# Mutating a nanobody against a bacterial FeS cluster biogenesis protein

The target was a bacterial FeS cluster biogenesis domain-containing protein.

Target sequence: MSIEGQITAIEVTPEASMKLRELTADDPKRAVLRLYVAGRSCCSYFYGLAFDEKADDADAISEVAGLRVAIDPQSRPYCDGAKIEWVDGPEGTGFLVRNPSMSGTCGCSG

Starting nanobody, numbered sequentially like the target: QVQLVESGGRLVQTGGSLRLSCAASGDTFRIYAMGWFRQAPGKEREFVAAIDWYGGSTYYADSVAGRFTISRDNAKNTVALQMNSLKPEDTAIYYCAAGLPVRDQLLALYWGQGTQVTVSS

In silico complex, binder last:
């Protein structure tokens, strides 16, 4: 099995890490942060975040910024290089997930 | 900031139906699931229902399962709660919420102002 040896590089900014760790609050139901592809448009992938108590056997695990991040096998190809950020500005406040390696195409075909 | 505005709360008779709506703004935060909580007089706020960002997964508290239906319109950025077979114990302030899913529930990060639902005999 090559899934366990594959590197899934996830970045979490320091402020996003702090906010996510606060929300974990040592709750066993929130022991794992799940990163997944919720959908896609012609220009980008839509990512989701969820807390879970444990990863599934087939998940890729990334230990980053004091967080255990689980990624399901179907989402994994789209999550390498993803960055989880906390945004606090005029456009709004909250978490944002982006992946610069997947956002290079904005030419939508009809 | 994510802003949530509820509407639709009113007085209804036992056995009646009511549809609540919640409009969300802040497209840059579409990562969130959305849902509803309620707070009856003298009780703690309790989870009612949630729906994920794309409407694929729905979650309901046991007390409302089978009677309430949550739905989401991503084009309008709204979430609705259809409440059927209403009972006096459904009387509460209903709050729209946005947040992260946590095993059959919603960890709310943002709240609306609340809309009153009153179910009379």
């Amino acid at each position: 099995m090559s899934i366990e040896g594959q590197i899934t590089a996830i970045e979490v900014t320091p402020e996003a890490s702090m906010k996510l760790r606060e929300l974990t609050a040592d709750d066993p139901k929130r022991a794992v942060l799940r990163l997944y592809v919720a959908g896609r448009s012609c220009c980008s992938y839509f990512y989701g975040l969820a807390f879970d108590e444990k990863a599934d056997d087939a998940d890729a695990i990334s230990e980053v910024a004091g967080l255990r991040v689980a990624i399901d096998p179907q989402s994994r190809p789209y999550c390498d290089g993803a960055k989880i950020e906390w945004v606090d500005g005029p456009e709004g406040t909250g978490f944002l997930v982006r992946n610069p390696s997947m956002s290079g195409t904005c030419g939508c075909s009809g | 900031q994510v802003q949530l505005v509820e509407s639709g709360g009113r007085l209804v008779q036992t056995g009646g139906s009511l549809r609540l709506s919640c409009a969300a703004s802040g497209d840059t935060f579409r990562i969130y699931a959305m849902g509803w909580f309620r707070q009856a007089p003298g009780k703690e706020r309790e989870f009612v229902a949630a729906i994920d960002w794309y409407g694929g997964s729905t979650y309901y508290a046991d007390s409302v399962a089978g009677r309430f239906t949550i739905s989401r319109d991503n084009a309008k950025n709204t979430v609705a709660l259809q409440m059927n077979s209403l009972k006096p114990e459904d009387t509460a302030i209903y709050y729209c919420a946005a947040g992260l899913p946590v095993r059959d529930q919603l960890l709310a990060l943002y709240w609306g102002q609340g809309t009153q639902v009153t179910v009379s005999s």

None of these binders was made or tested; all structures and binding effects are computed predictions.

## Step 1: I31→F/L100→P

The binder's I31, in CDR1, lay against target G48 and L49, while L100, in CDR3, touched target L49 and F51. Mutating both gave a design far inferior by the score to the parent sequence, meaning the best design so far, which was kept. No reliable pose emerged. Phenylalanine may have crowded the target strand, or proline may have distorted CDR3.

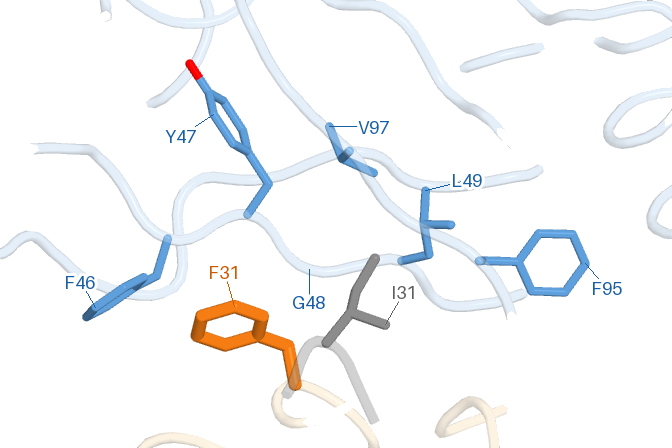
I31→F overlaid on the earlier pose near target G48, L49 and F95, with the old side chain gray, the new one orange and target residues blue. In every panel, a dashed line is a polar contact in that particular model; a bond that most other predictions lack is treated as absent in the text.

## Step 2: P101→A

P101 in CDR3 rested on target A50 and formed a backbone-to-backbone hydrogen bond with F51. The alanine variant scored as inferior and was dropped. Its placement was uncertain. Alanine offers the same backbone carbonyl, so proline's value probably lay in holding the loop in shape.

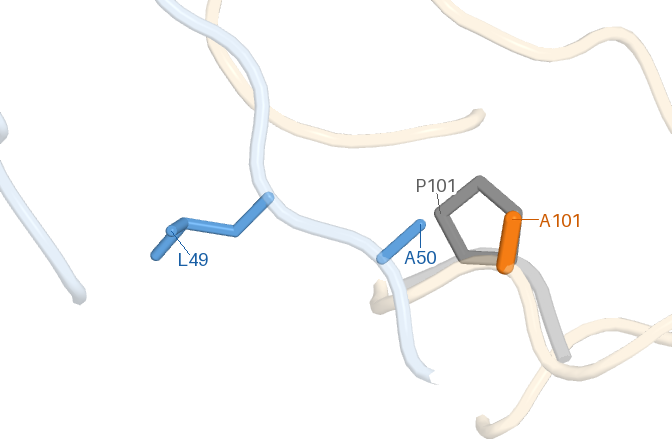
P101→A beside target L49 and A50.

## Step 3: Y32→L

Y32 in CDR1 hydrogen-bonded to the backbone of target F95. By the score, leucine was inferior, and tyrosine stayed. The variant had no dependable pose, possibly because leucine lacks both the ring and the hydroxyl needed to reach that backbone.

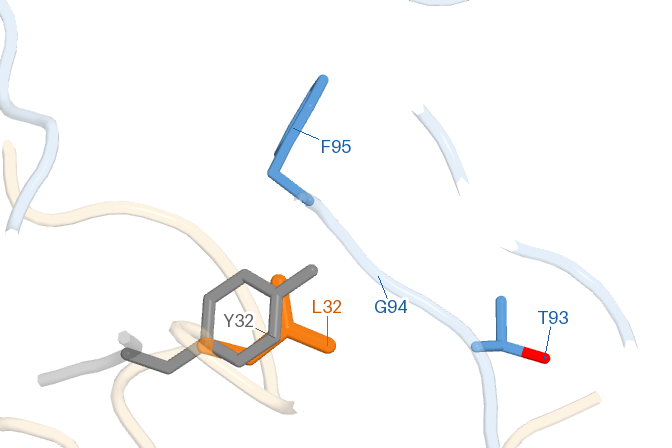
Y32→L near target T93, G94 and F95.

## Step 4: F29→S

F29 in CDR1 leaned on target G92. Serine left the score about level, and the parent sequence was retained. The nanobody adopted a different pose, with S29 making no lasting contact, which suggests that the ring was dispensable at this stage.

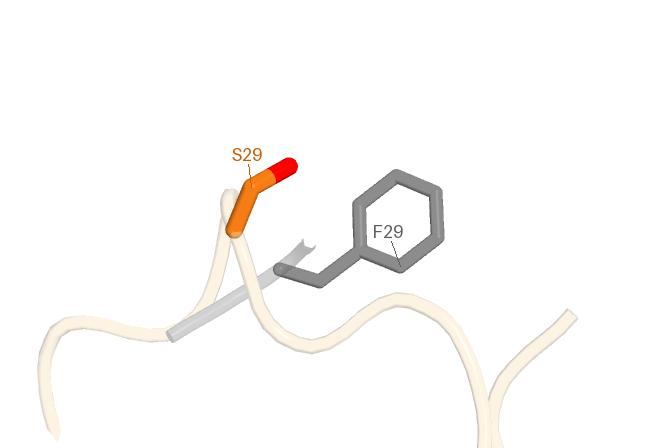
F29→S with the old binder overlaid on the new pose and no target residue close enough to draw.

## Step 5: G55→R/R103→K

G55 in CDR2 had no consistent contact, while R103 in CDR3 formed salt bridges with target D52 and E53. The double mutant was far superior by the score and became the parent sequence.

In a shifted pose, R55 lay against target Y36, and K103 kept a salt bridge to E53. The binder's R30 gained target V87 and its Y32 gained G48 and L49, although W53 left target F46. Arginine's long, flat-ended side chain suits an aromatic neighbor, but either mutation could have driven the gain.

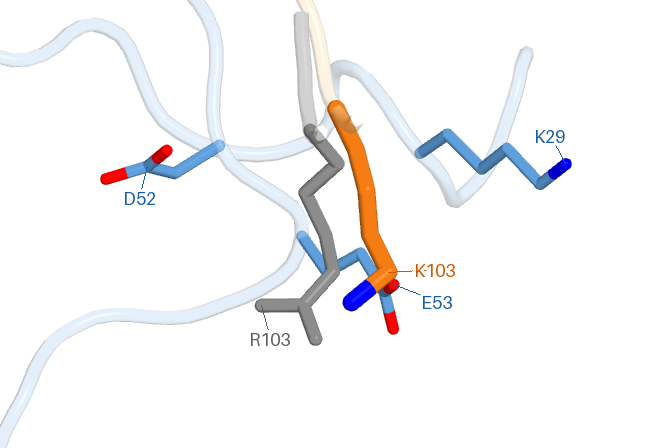
R103→K near target K29, D52 and E53.

## Step 6: Y32→L/Y110→H

Y32 now touched target G48, L49 and F95, keeping its hydrogen bond. Y110 in CDR3 bonded to the backbone of target T93 and G94. This pair proved far inferior and was discarded. No pose could be trusted, plausibly because two anchors to the same stretch of backbone were altered at once.

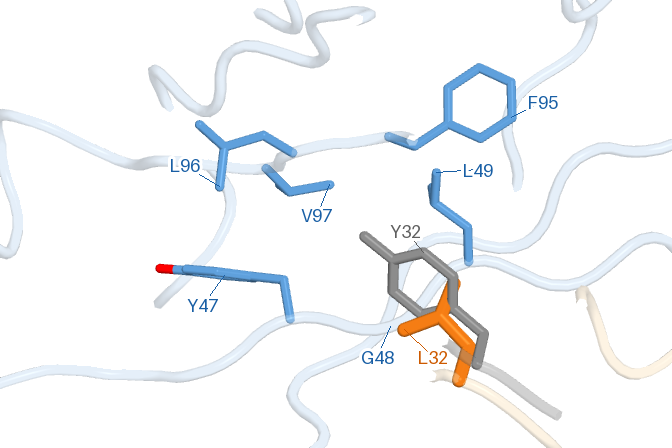
Y32→L near target G48, L49 and F95.

## Step 7: F29→S/R55→G

F29 had come to rest on target L96, and R55 on Y36. The score placed the variant far below the parent sequence, which stood. S29 only grazed L96, G55 made no lasting contact, and the binder's Y54 lost target G48. Step 4 makes the missing arginine the likelier cause, though F29 had a different partner then.

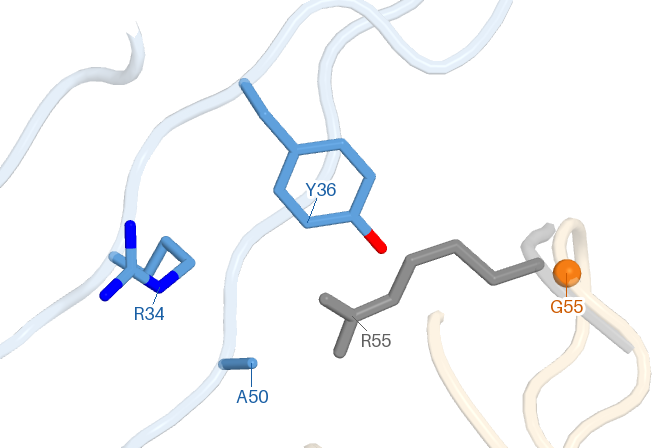
R55→G near target R34, Y36 and A50.

## Step 8: D52→N/Y54→H

In CDR2, the binder's D52 brushed target Y36, and Y54 covered A38 and G48. The result was far inferior by the score and was set aside. It lacked a credible pose. Histidine may cover these small residues less well, or the aspartate's charge may have helped organize the loop.

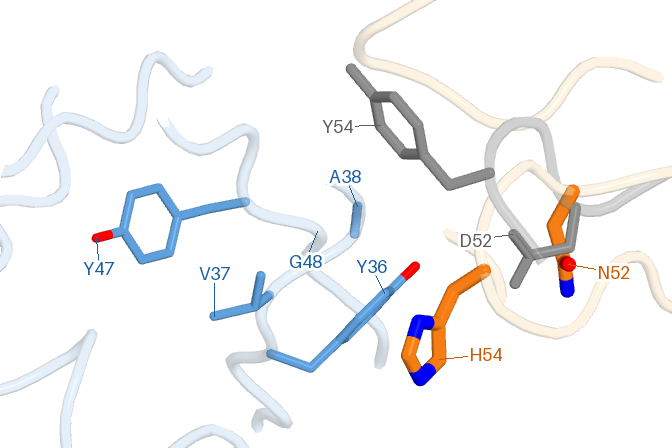
Y54→H and D52→N overlaid on the earlier pose near target Y36, A38 and G48.

## Step 9: F29→Y/R55→K

F29 touched target L96, and R55 touched Y36. These conservative mutations scored as far inferior, and neither was kept. Y29 still reached L96, but K55 did not hold Y36. The binder's Y54 traded target A38 and G48 for R34, and Y32 lost its packing against F95. Positive charge alone may not replace arginine's flat guanidinium group, although Y29 could share the blame.

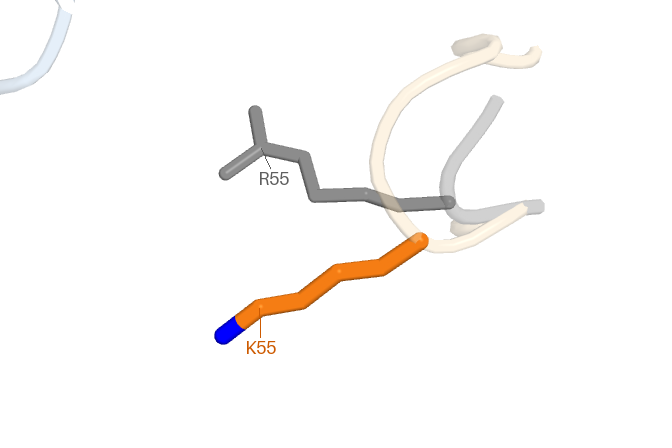
R55→K with the old binder overlaid on the new pose and no target residue near enough to show.

## Step 10: R30→G/R55→G

The binder's R30, in CDR1, lay along target V87 and G94, with R55 against Y36. Removing both side chains left a far inferior design, which was rejected. The pose moved: G30 just skimmed target F95, G55 held nothing, and Y32 lost G48 and L49. New contacts from I31 to target Y47 and from Y54 to G39 evidently did not compensate.

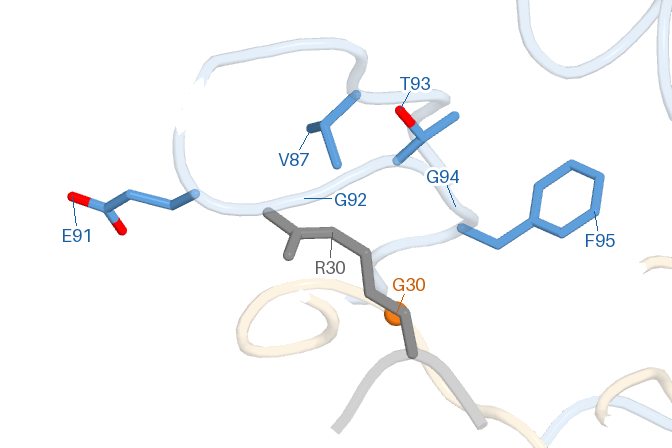
R30→G near target V87, G94 and F95.

## Step 11: V102→Y

V102 in CDR3 sat against target R30 and F51. Tyrosine was far inferior by the score, so valine remained. Y102 touched the same residues, leaving the drop unexplained by contacts; the site may simply accommodate bulk poorly.

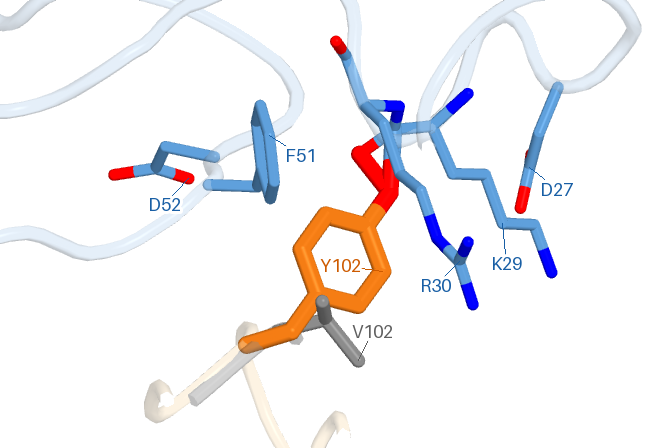
V102→Y beside target R30 and F51.

## Step 12: Y32→N

Y32 spanned target G48, L49 and F95 and bonded to the F95 backbone. The score rated asparagine far inferior, and it was not adopted.

N32 kept G48 and L49 and hydrogen-bonded to target Y36 and the L49 backbone, but no longer reached F95. The binder's Y54 moved from target A38 and G48 to R34 and D72, while its R30 lost V87 and bonded to the G94 backbone. Extra hydrogen bonds apparently could not replace a ring bridging two strands.

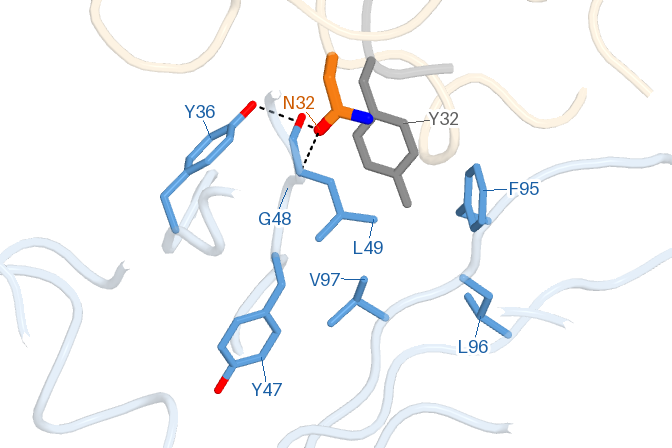
Y32→N among target Y36, G48, L49 and F95.

## Step 13: L107→Y/L109→M

Both CDR3 leucines touched target L23, with L107 also meeting F51 and L109 meeting F95. The mutant came out inferior, and the leucines stayed. Y107 kept only L23, while M109 left it for W86, G94 and F95. Leucine probably fitted this hydrophobic patch better at one or both positions, and a new salt bridge from binder R30 to target E91 did not make up the difference.

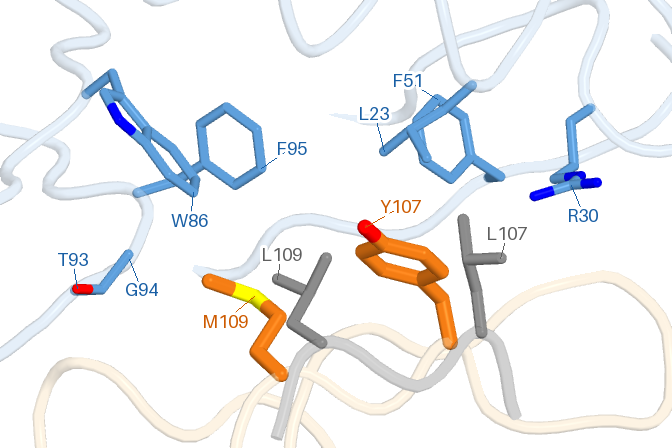
L107→Y and L109→M near target L23, F51, W86 and F95.

## Step 14: Y32→R

Y32 again began against target G48, L49 and F95, with its backbone hydrogen bond. Arginine, far inferior by the score, was discarded. No convincing pose was found. Despite its reach, a flexible, charged side chain seems ill suited to this largely nonpolar site.

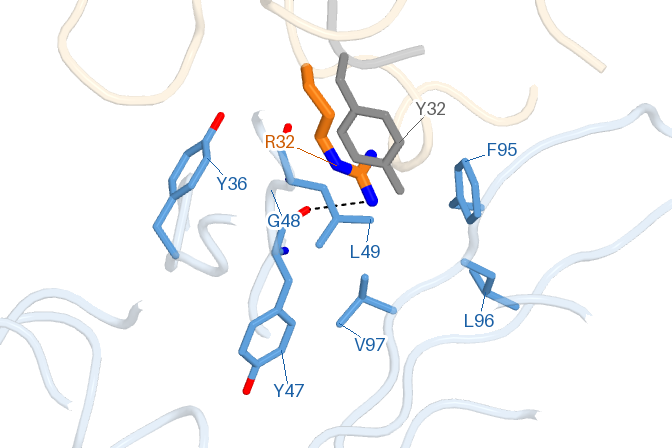
Y32→R near target G48, L49 and F95.

## Step 15: R55→Y/K103→W

R55 contacted target Y36, and K103 formed a salt bridge with E53. With aromatics at both positions, the design scored as far inferior and went no further. Its pose was unresolved. Removing two positive charges near acidic target residues may have hurt, as may the added bulk.

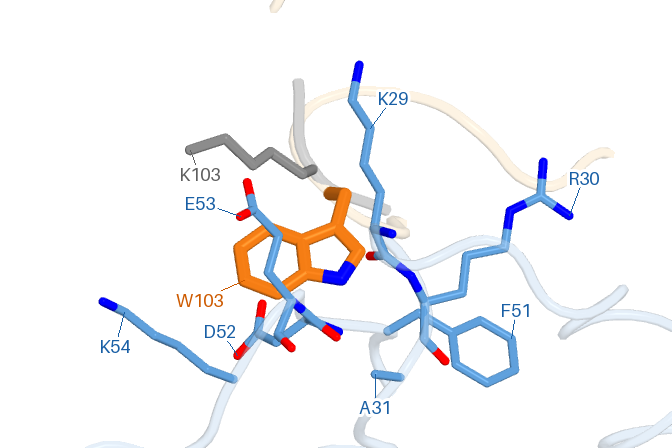
K103→W overlaid on the earlier pose near target K29, D52 and E53.

## Step 16: R30→Y/V102→A

The binder's R30 touched target V87 and G94, and V102 touched target R30 and F51. Superior by the score, this variant became the parent sequence. Y30 spread across target V87 and the stretch from G92 to L96, while A102 only brushed valine's former partners. A flat ring suits such a glycine-rich surface, but the smaller residue at 102 may also have helped.

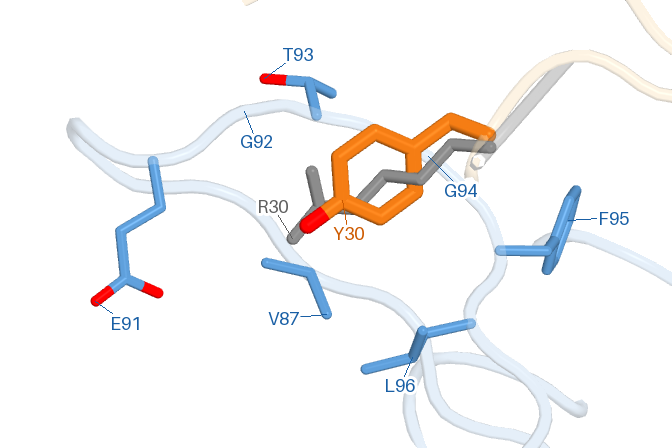
R30→Y beside target V87 and G92 through L96.

## Step 17: Y30→K/Y32→T

Y30 covered target V87 and G92 through L96, while Y32 held G48, L49 and F95. The score marked the double mutation as far inferior, and both tyrosines were retained. The variant could not be placed reliably, probably because CDR1 had lost much of its packing surface.

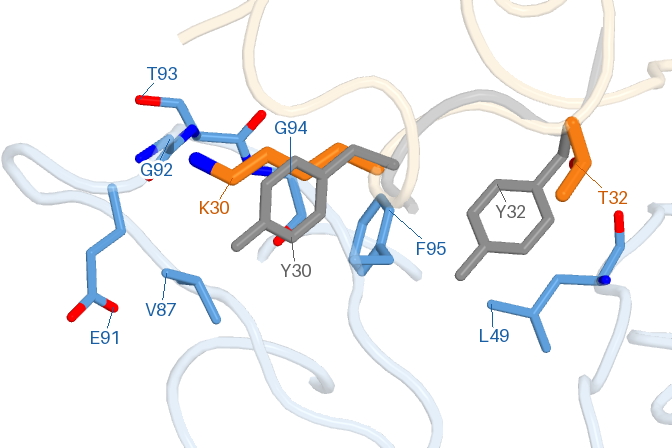
Y30→K and Y32→T overlaid on the earlier pose near target L49, V87 and F95.

## Step 18: F29→Q/Y30→E

F29 by now only grazed target F95, beside the broad Y30 contact. This polar pair was far inferior to the parent sequence, which was kept. Q29 had no stable partner, E30 touched most of tyrosine's site only lightly, and Y54 lost target G48. A carboxylate is likely a poor match for V87 and L96, though its effect was not isolated.

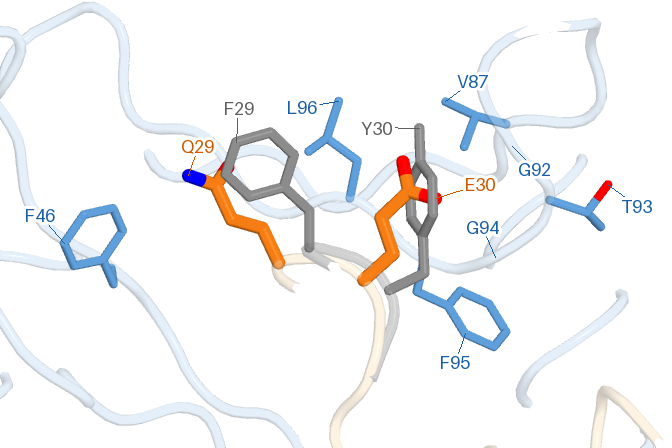
Y30→E and F29→Q near target V87, F95 and L96.

## Step 19: W53→R

W53 in CDR2 no longer had a regular contact with the target. Arginine was superior by the score and was carried forward.

R53 lay against target Y36 and A38 in a shifted pose. I31 gained a backbone-to-backbone hydrogen bond with target L49, and framework Q1 reached G92. Y30 left target V87, G92 and T93 and gained F46. The benefit probably came from both the new side chain and this resettling.

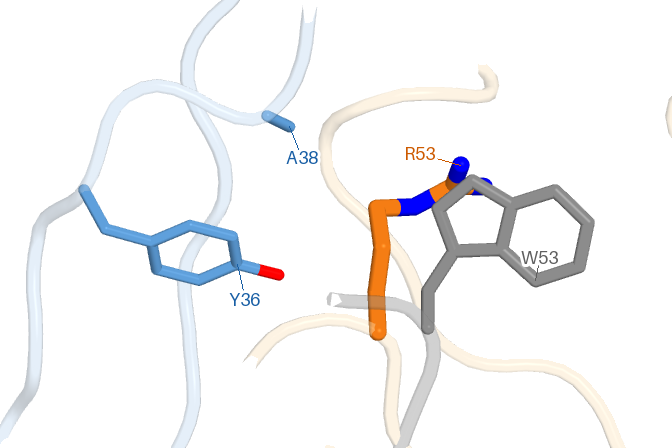
W53→R beside target Y36 and A38, with the old binder overlaid on the new pose.

## What the predictions favor for this target

The best design carried R30→Y/W53→R/G55→R/V102→A/R103→K. It was far superior to the start by the score, with a confidently predicted interface.

Final sequence: QVQLVESGGRLVQTGGSLRLSCAASGDTFYIYAMGWFRQAPGKEREFVAAIDRYRGSTYYADSVAGRFTISRDNAKNTVALQMNSLKPEDTAIYYCAAGLPAKDQLLALYWGQGTQVTVSS

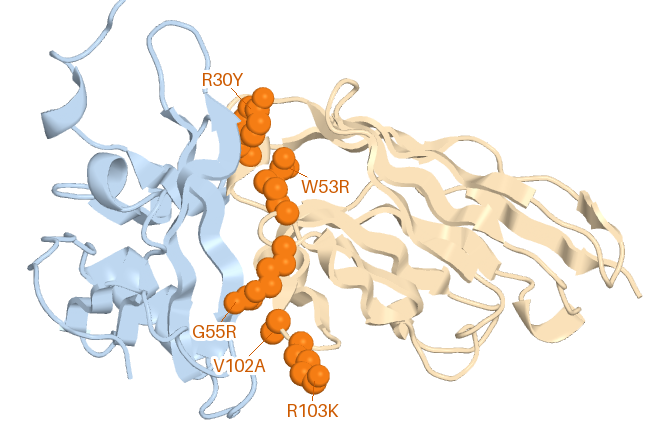
The whole final complex, with the target pale blue, the binder pale orange and side chains that differ from the start as orange spheres.

The predictions favored a hydrophobic core over target L49, F51 and F95, supplied by the binder's I31, Y32 and L100. L107 and L109 extended it to target L23 and W86. Backbone pairing from I31 to target L49 and from P101 to F51 secured the strand, while Y32 and Y110 bonded to the backbone of target F95 and T93. Tyrosine at 32 had the firmest support, since leucine, asparagine and arginine were each inferior alone. Proline was preferred to alanine at 101.

Around this core, the models favored tyrosine at 30, which ended against target A38, G39 and F46, and an R53, Y54, R55 run in CDR2. R53 and Y54 met target Y36, while R55 finally formed salt bridges with target D52 and D56, despite the like charge of nearby R34. Every replacement of R55 scored far lower, though always alongside another mutation. At the rim, the binder's K103 and D104 met target K29, and Q105 hydrogen-bonded to target D27 and R30.

The predictions argued against bulk at 102, against trading the CDR1 tyrosines for small or charged side chains, and against giving up core packing for extra polar contacts.